Substitutions in a minibinder against sarcosine oxidase subunit gamma

The target is the gamma subunit of sarcosine oxidase from Roseobacteraceae, or possibly one domain of it. Its binding site consists mostly of loops, with contributions from a helix and a strand.

Target sequence: MSDVMAPMAGARSEGFCTVEALPPQGQISLRGEFSDAFREAVCAVTGTGFPDIRRSAEAGDRALLWMSPDELLFLLPYEAVAEALAQVEERLAGQHFAATDVSDARAQFRVTGPALRDVLAKVCPADVSPEAFAPGDVRRSRLAQVAAGYWLRDAGTAQVFVFRSVGDYAFKVLGVSAEGGGEVEFHPI

Starting binder, 66 residues: NMAELRRLKRLLRWAQRNIRRLIFDLGQALQAGDKDEAEMIAENIRDLKKRVKRLKKRIRELEAAM

Here is the predicted structure of the unmutated complex.
Amino acid sequence: MSDVMAPMAGARSEGFCTVEALPPQGQISLRGEFSDAFREAVCAVTGTGFPDIRRSAEAGDRALLWMSPDELLFLLPYEAVAEALAQVEERLAGQHFAATDVSDARAQFRVTGPALRDVLAKVCPADVSPEAFAPGDVRRSRLAQVAAGYWLRDAGTAQVFVFRSVGDYAFKVLGVSAEGGGEVEFHPI
Amino acid sequence: NMAELRRLKRLLRWAQRNIRRLIFDLGQALQAGDKDEAEMIAENIRDLKKRVKRLKKRIRELEAAM
């Protein structure tokens, strides 16, 4: 029963920010040493730049997120995952790497609104102030008691990633956090 | 100006609370041998400590200007 609690794509919670469960998206975890050869091969498949530490790089409907010193998260159309995996395996042959389809392992949410940082601050202990969490930044942290990734797309849009088994929990907690009261007021000026 | 000072003081309290919670969590992660979790928590703490330092500086500046 571990997966029955994930919210349906398009579920929305309205408050001082909007919290929306996103439809399925292709996700590939790419692990390895970020050598020049690794970076070149990965970018040839993704069509993006290679992100700096705790940043992202986008091109069209694809994005590459820096998750840790040895892990990237590649976001792409769900139907493109199989071909992208094949290309990664081919281009990185002979290197130490792991490429894993994780499209169904995580639920994704979008938090939209000028006060989104106040939503995040109620659940995330990382520094989400404008000085520490700028557009294009990626952070690993917690959402309440569960592991979560945070990606700030622009001043009014953040994406939140949790394991699918806690997706319903995450949606509910984010929705409650977008209700008024208790704001820290990280509002952009 | 007063609204900004109130906001910064709320941010400071928020940051300090999170540092305390995370220090406890770090101890638990270290006890459990969960190195990846411990490193993530330590990173969050370092970021927050830098935030606290900047917030205190900004609050002092605003109070001195009033």
């Amino acid at each position: 029963m571990s997966d029955v609690m994930a919210p349906m794509a398009g579920a929305r919670s309205e408050g001082f920010c909007t919290v929306e469960a996103l439809p399925p998206q292709g996700q590939i975890s790419l692990r390895g040493e970020f050598s020049d050869a690794f970076r070149e091969a990965v970018c040839a498949v993704t069509g993006t730049g290679f992100p700096d530490i705790r940043r992202s790089a986008e091109a069209g409907d694809r994005a590459l997120l820096w998750m840790s010193p040895d892990e990237l998260l590649f976001l792409l159309p769900y139907e493109a995952v199989a071909e992208a995996l094949a290309q990664v395996e081919e281009r990185l042959a002979g290197q130490h790497f792991a490429a894993t389809d994780v499209s169904d392992a995580r639920a994704q949410f979008r938090v939209t609104g000028p006060a989104l940082r106040d939503v995040l601050a109620k659940v995330c202990p990382a520094d989400v102030s404008p000085e520490a969490f700028a557009p294009g930044d990626v952070r690993r942290s917690r959402l309440a008691q569960v592991a979560a990734g945070y990606w700030l797309r622009d001043a009014g849009t953040a994406q939140v990633f949790v394991f699918r088994s806690v997706g319903d929990y995450a949606f509910k907690v984010l929705g409650v956090s977008a209700e008024g009261g208790g704001e820290v007021e990280f509002h952009p000026i | 100006n007063m609204a900004e000072l109130r906001r910064l003081k709320r941010l400071l309290r928020w940051a300090q609370r999170n540092i305390r919670r995370l220090i406890f969590d770090l101890g638990q992660a270290l006890q459990a041998g969960d190195k990846d979790e411990a490193e993530m928590i330590a990173e969050n703490i370092r970021d927050l400590k830098k935030r606290v330092k900047r917030l205190k500086k900004r609050i002092r500046e605003l109070e001195a200007a009033m």

Every complex described here is a computed model, and the binding outcomes are predictions drawn from those models, not measurements.

Initially, binder helix 1 lies along target Ala121, Pro125 and Val184 to Phe186, while helix 2 faces target Arg54, Ala126, Asp127, Arg140 and Ser141. Each mutant is made from the running best and compared with it.

Leu11Phe leaves predicted affinity about the same and is not kept. Leucine on helix 1 rests against target Val184 and Phe186, whereas phenylalanine meets Lys122 and Val184 in a shifted pose. Binder Arg7 moves from target Glu185 to Gly181, binder Arg10 loses its salt bridge, and binder Leu8 reaches target Val184, so gains and losses may cancel.

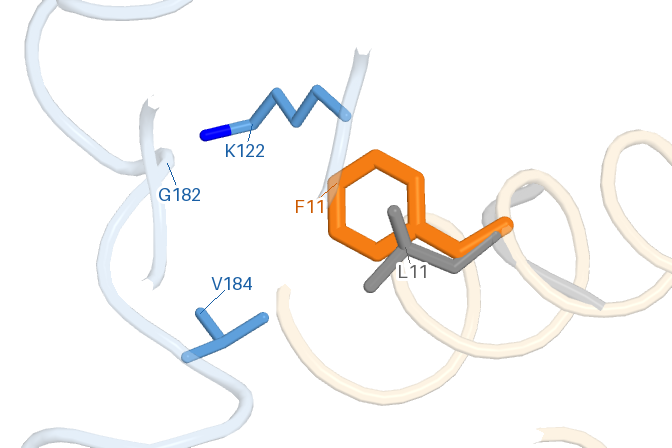
Leu11Phe, with the old side chain in gray, the new in orange, and target Lys122, Gly182 and Val184 in blue. In every panel, a dashed line is a polar contact in that particular model; the text follows the consensus of the predictions, so the two can differ.

With Met40Val, computed binding drops sharply. Methionine on helix 2 lies against target Arg140 and Ser141, and the mutant cannot be placed reliably. The short, branched valine probably lacks the reach to cover this surface.

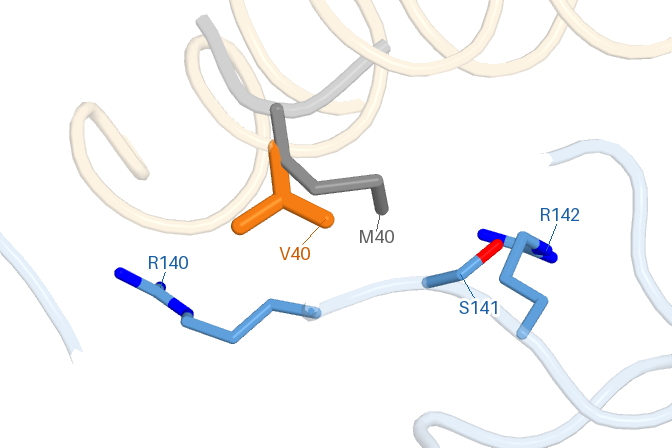
Met40Val beside target Arg140, Ser141 and Arg142.

Asp47Gln is far less likely to bind, by the model. The helix 2 aspartate forms a salt bridge with target Arg54, which neutral glutamine cannot do. No dependable pose emerges, suggesting that the charge helps position the helix.

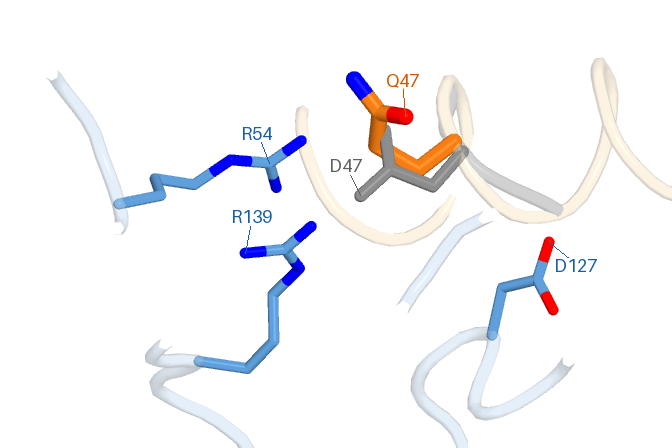
Asp47Gln with target Arg54, Asp127 and Arg139.

Glu39Met raises predicted affinity and becomes the running best. Glutamate at this helix 2 position has no lasting target contact, while methionine reaches target Pro69. A flexible nonpolar chain against the proline ring plausibly extends the interface.

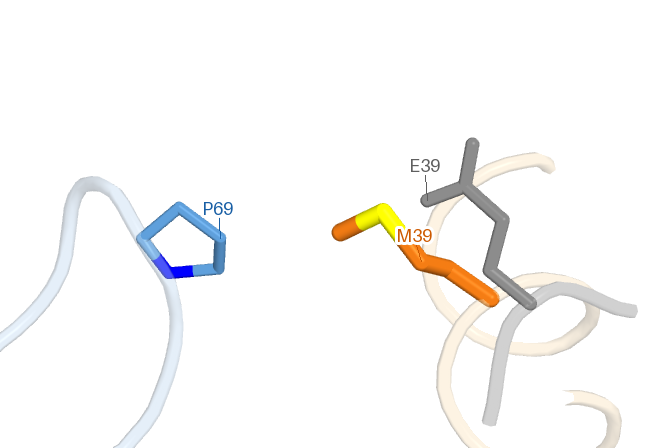
Glu39Met beside target Pro69.

Computed binding is essentially unchanged by Gln28Lys, which is set aside. Neither side chain on helix 1 engages the target consistently. Binder Met39 loses its contact with target Pro69 at no evident cost, so that contact may not fully explain the preceding gain.

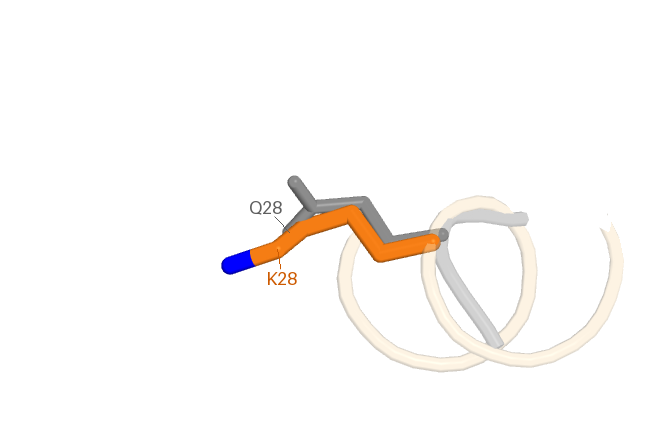
Gln28Lys, with no target residue near enough to draw.

Predicted affinity falls steeply with Leu48Pro. Leucine sits against target Asp127, and the mutant has no well-defined placement. Proline lacks a backbone amide hydrogen and probably distorts helix 2, besides removing the leucine contact.

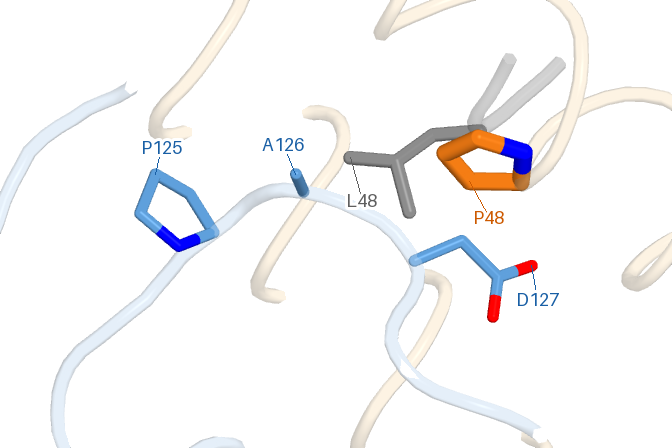
Leu48Pro with target Pro125, Ala126 and Asp127.

Arg51Phe sends computed binding up substantially and joins Met39 in the running best. Arginine on helix 2 touches target Asp127 and hydrogen-bonds to Ser129. Phenylalanine lies against both and also reaches target Phe186 and Ile189, a nonpolar patch that likely suits a ring better than a charge. New contacts also link binder Arg7 to the target Pro188 backbone, binder Leu8 to target Ile189, and binder Arg54 to target Ser129.

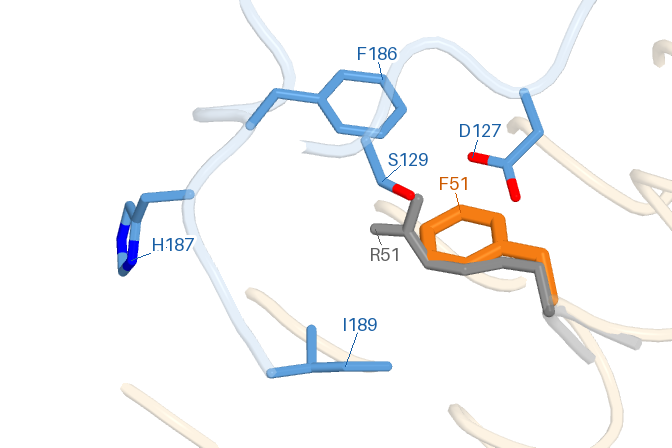
Arg51Phe among target Asp127, Ser129, Phe186, His187 and Ile189.

The Asn18Thr mutant is less likely to bind, according to the model. Both side chains contact target Pro125, and binder Leu48 even gains a contact with target Ala126, so the contacts do not explain the decline. Threonine's branching near the backbone may suit helix 1 poorly.

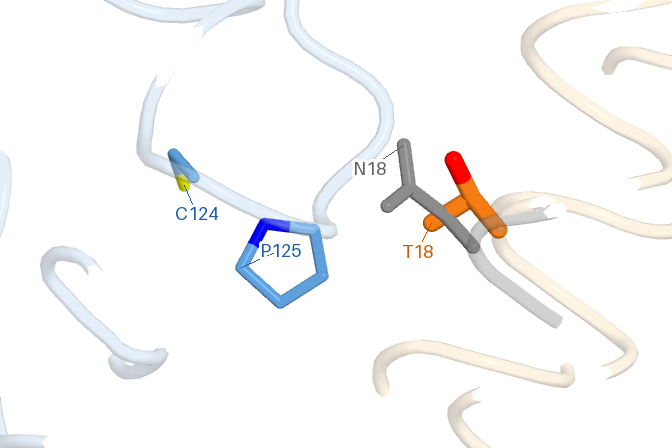
Asn18Thr beside target Cys124 and Pro125.

Trp14Arg causes a large fall in predicted affinity. Tryptophan on helix 1 nestles against target Ala121, Val184 and Phe186 and hydrogen-bonds to the Ala121 backbone. In a shifted pose, arginine instead pairs with target Asp36, close to the like charge of target Arg39, and the salt bridge from binder Asp25 to target Arg142 is among the contacts lost. The large ring appears to anchor this helix.

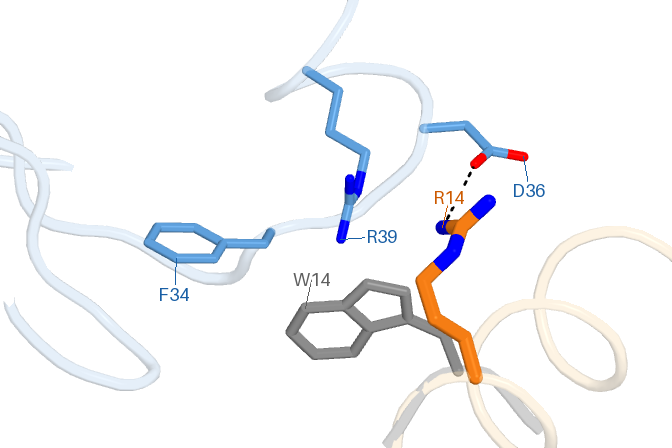
Trp14Arg with target Phe34, Asp36 and Arg39.

Computed binding goes far down with Phe51Glu. The ring's contacts with target Asp127, Ser129, Phe186 and Ile189 give way to hydrogen bonds with target Ser165 in a different pose. A carboxylate is probably ill suited to a nonpolar patch bordered by an aspartate.

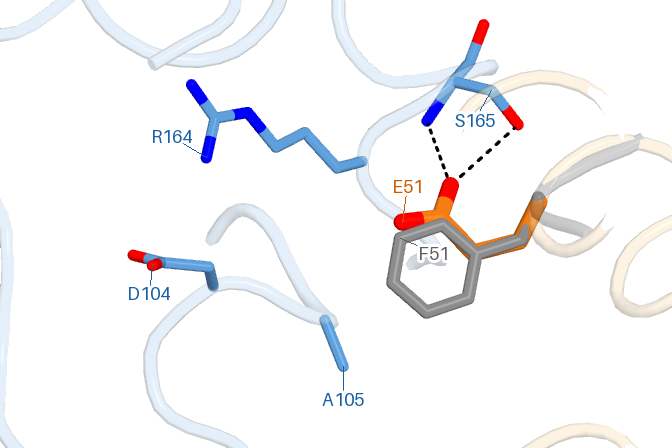
Phe51Glu with target Asp104, Ala105, Arg164 and Ser165.

By the model, Asn44Arg is much less likely to bind. Asparagine on helix 2 fits against target Ala126 and hydrogen-bonds to Ser141 and the Arg140 backbone. The mutant yields no trustworthy complex, perhaps because arginine is too long for this niche and brings positive charge near several target arginines.

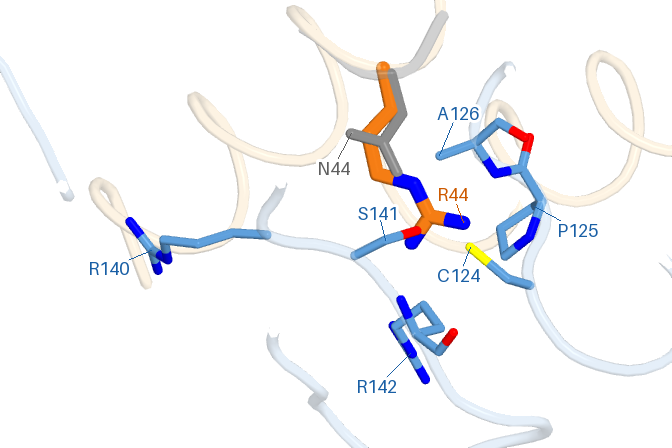
Asn44Arg with target Cys124 to Ala126 and Arg140 to Arg142.

Asp47Leu lowers predicted affinity greatly. Leucine resembles aspartate in shape but cannot form the salt bridge to target Arg54, and the binder's placement becomes uncertain. As with glutamine, the missing charge is the likely cause.

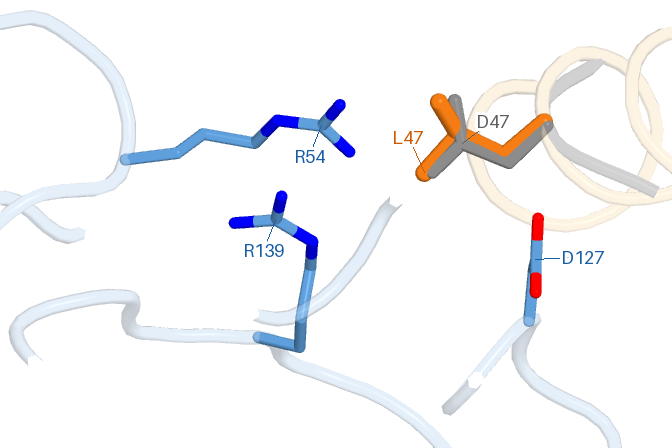
Asp47Leu near target Arg54, Asp127 and Arg139.

With Trp14Tyr, computed binding goes down, though less than with arginine. Tyrosine preserves the backbone hydrogen bond and the contacts with target Ala121, Val184 and Phe186. Binder Arg54 gains a salt bridge to target Glu131, while binder Arg7 loses its bond to target Pro188. These changes offer no clear explanation, but the smaller ring may fill the site less completely.

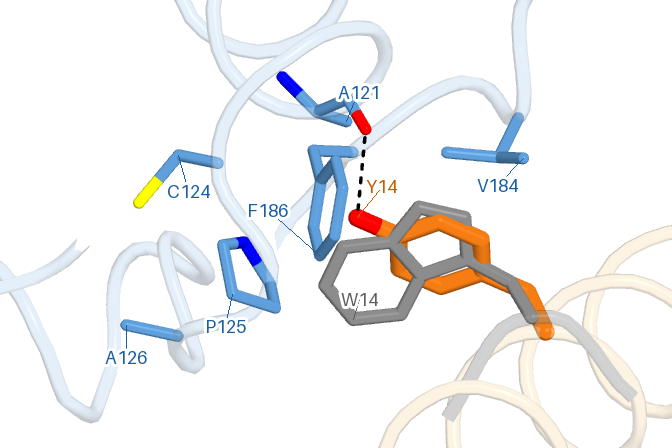
Trp14Tyr among target Ala121, Pro125, Val184 and Phe186.

Predicted affinity holds roughly steady for binder Arg54Leu, and the running best stays as it is. Arginine on helix 2 pairs with target Asp127 and hydrogen-bonds to Ser129, whereas leucine only grazes target Val4 in a different pose. That rearrangement makes it unsafe to conclude that the arginine is dispensable at the original site.

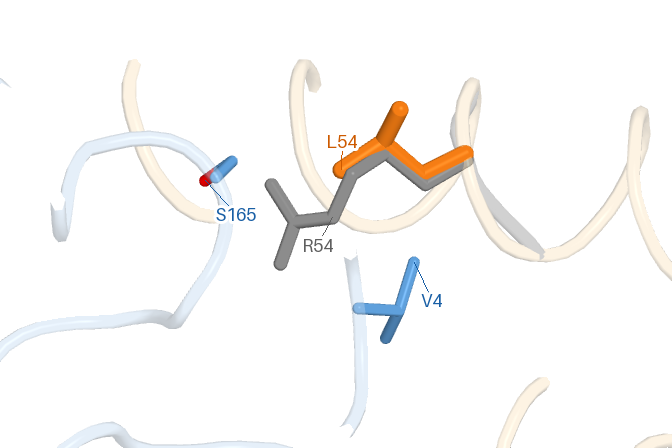
Binder Arg54Leu with target Val4 and Ser165.

Asp47Tyr makes binding far less likely in the model. The salt bridge to target Arg54 is again removed, and no convincing arrangement is found. Amide, aliphatic and aromatic replacements fare alike, which points to a need for negative charge.

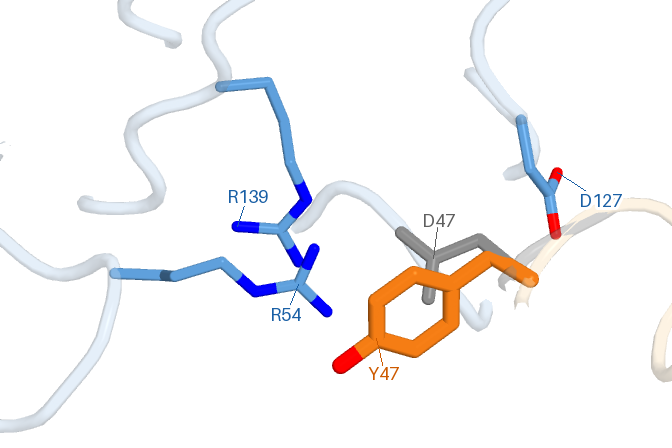
Asp47Tyr beside target Arg54, Asp127 and Arg139.

Leu48Ile makes little difference to computed binding and is not carried forward. Leucine's contact with target Asp127 becomes a light touch on Pro125 and Asp127, while binder Arg21 gains a hydrogen bond to the target Ala144 backbone. This tolerance fits the idea that proline harms mainly the helix.

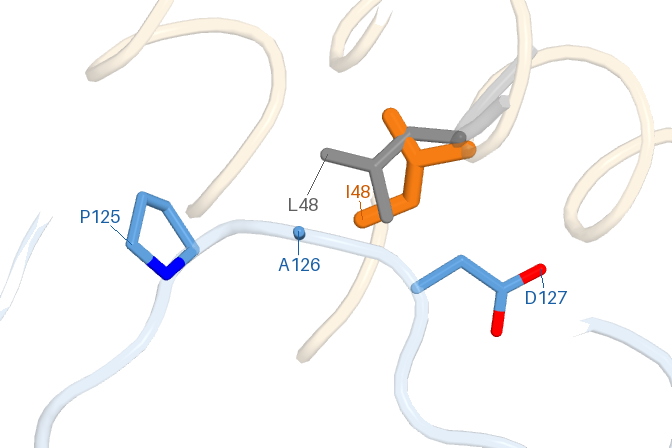
Leu48Ile near target Pro125, Ala126 and Asp127.

For Phe51Asp, predicted affinity falls heavily. The aromatic packing against target Phe186 and Ile189 is lost, and the binder adopts another pose, with aspartate hydrogen-bonding to target Ser165 and the Arg164 backbone. Both acids thus appear incompatible with the patch that phenylalanine covers.

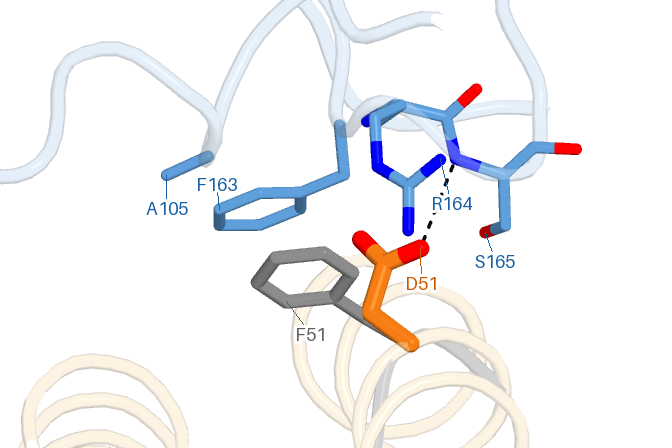
Phe51Asp with target Ala105, Phe163, Arg164 and Ser165.

Predicted affinity rises with Leu11Gln, which is kept. Glutamine retains leucine's contacts with target Val184 and Phe186 and adds a hydrogen bond to the Glu185 backbone. Binder Arg10 and Asn18 gain bonds to the backbones of target Glu183 and Pro125, respectively, while binder Arg7 and Leu8 release target residues 187 to 189. The amide probably helps by satisfying exposed loop backbone without sacrificing packing.

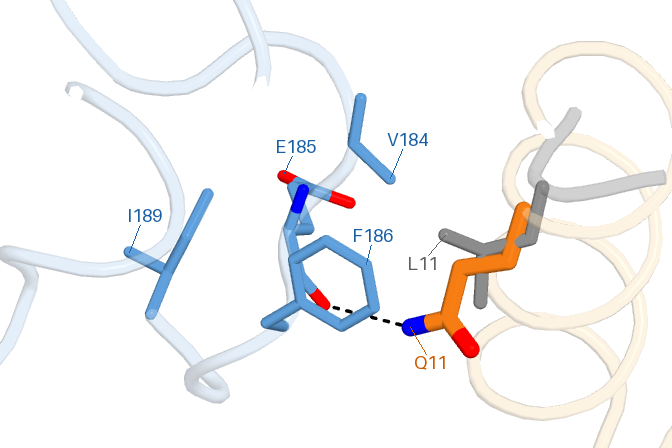
Leu11Gln with target Val184, Glu185, Phe186 and Ile189.

The best design overall combines Leu11Gln, Glu39Met and Arg51Phe. Its predicted affinity is far above that of the starting binder, and its interface is modelled with confidence.

Final binder: NMAELRRLKRQLRWAQRNIRRLIFDLGQALQAGDKDEAMMIAENIRDLKKFVKRLKKRIRELEAAM

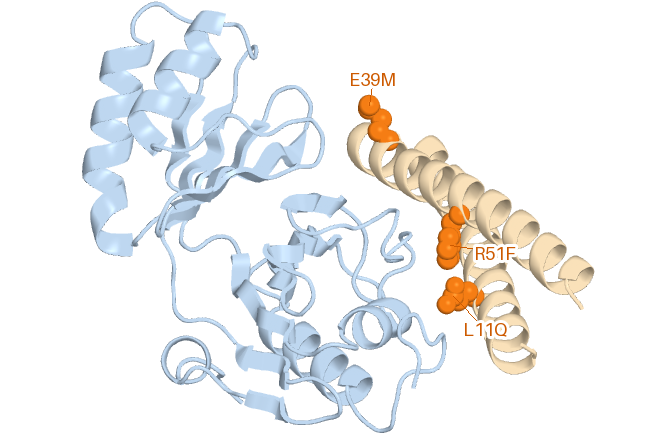
The final complex, with the target in pale blue, the binder in pale orange, and binder Gln11, Met39 and Phe51 as orange spheres.

The predictions favor two aromatic anchors that meet at target Phe186. Binder Trp14 also covers target Ala121 and Val184, and binder Phe51, the largest single gain, also covers target Asp127 and Ser129. Beside them, binder position 11 benefits from glutamine, which can both pack and bond to backbone. Along binder helix 2, the models prefer Asp47 opposite target Arg54 and Arg139, the compact amide of Asn44 at target Arg140 and Ser141, and long, flexible methionines at positions 39 and 40.

Binder positions 28 and 48 tolerate lysine and isoleucine, respectively. The predictions argue against removing the charge at 47, placing an acid at 51, replacing the tryptophan at 14 even with tyrosine, or introducing valine at 40, arginine at 44, threonine at 18 or proline at 48.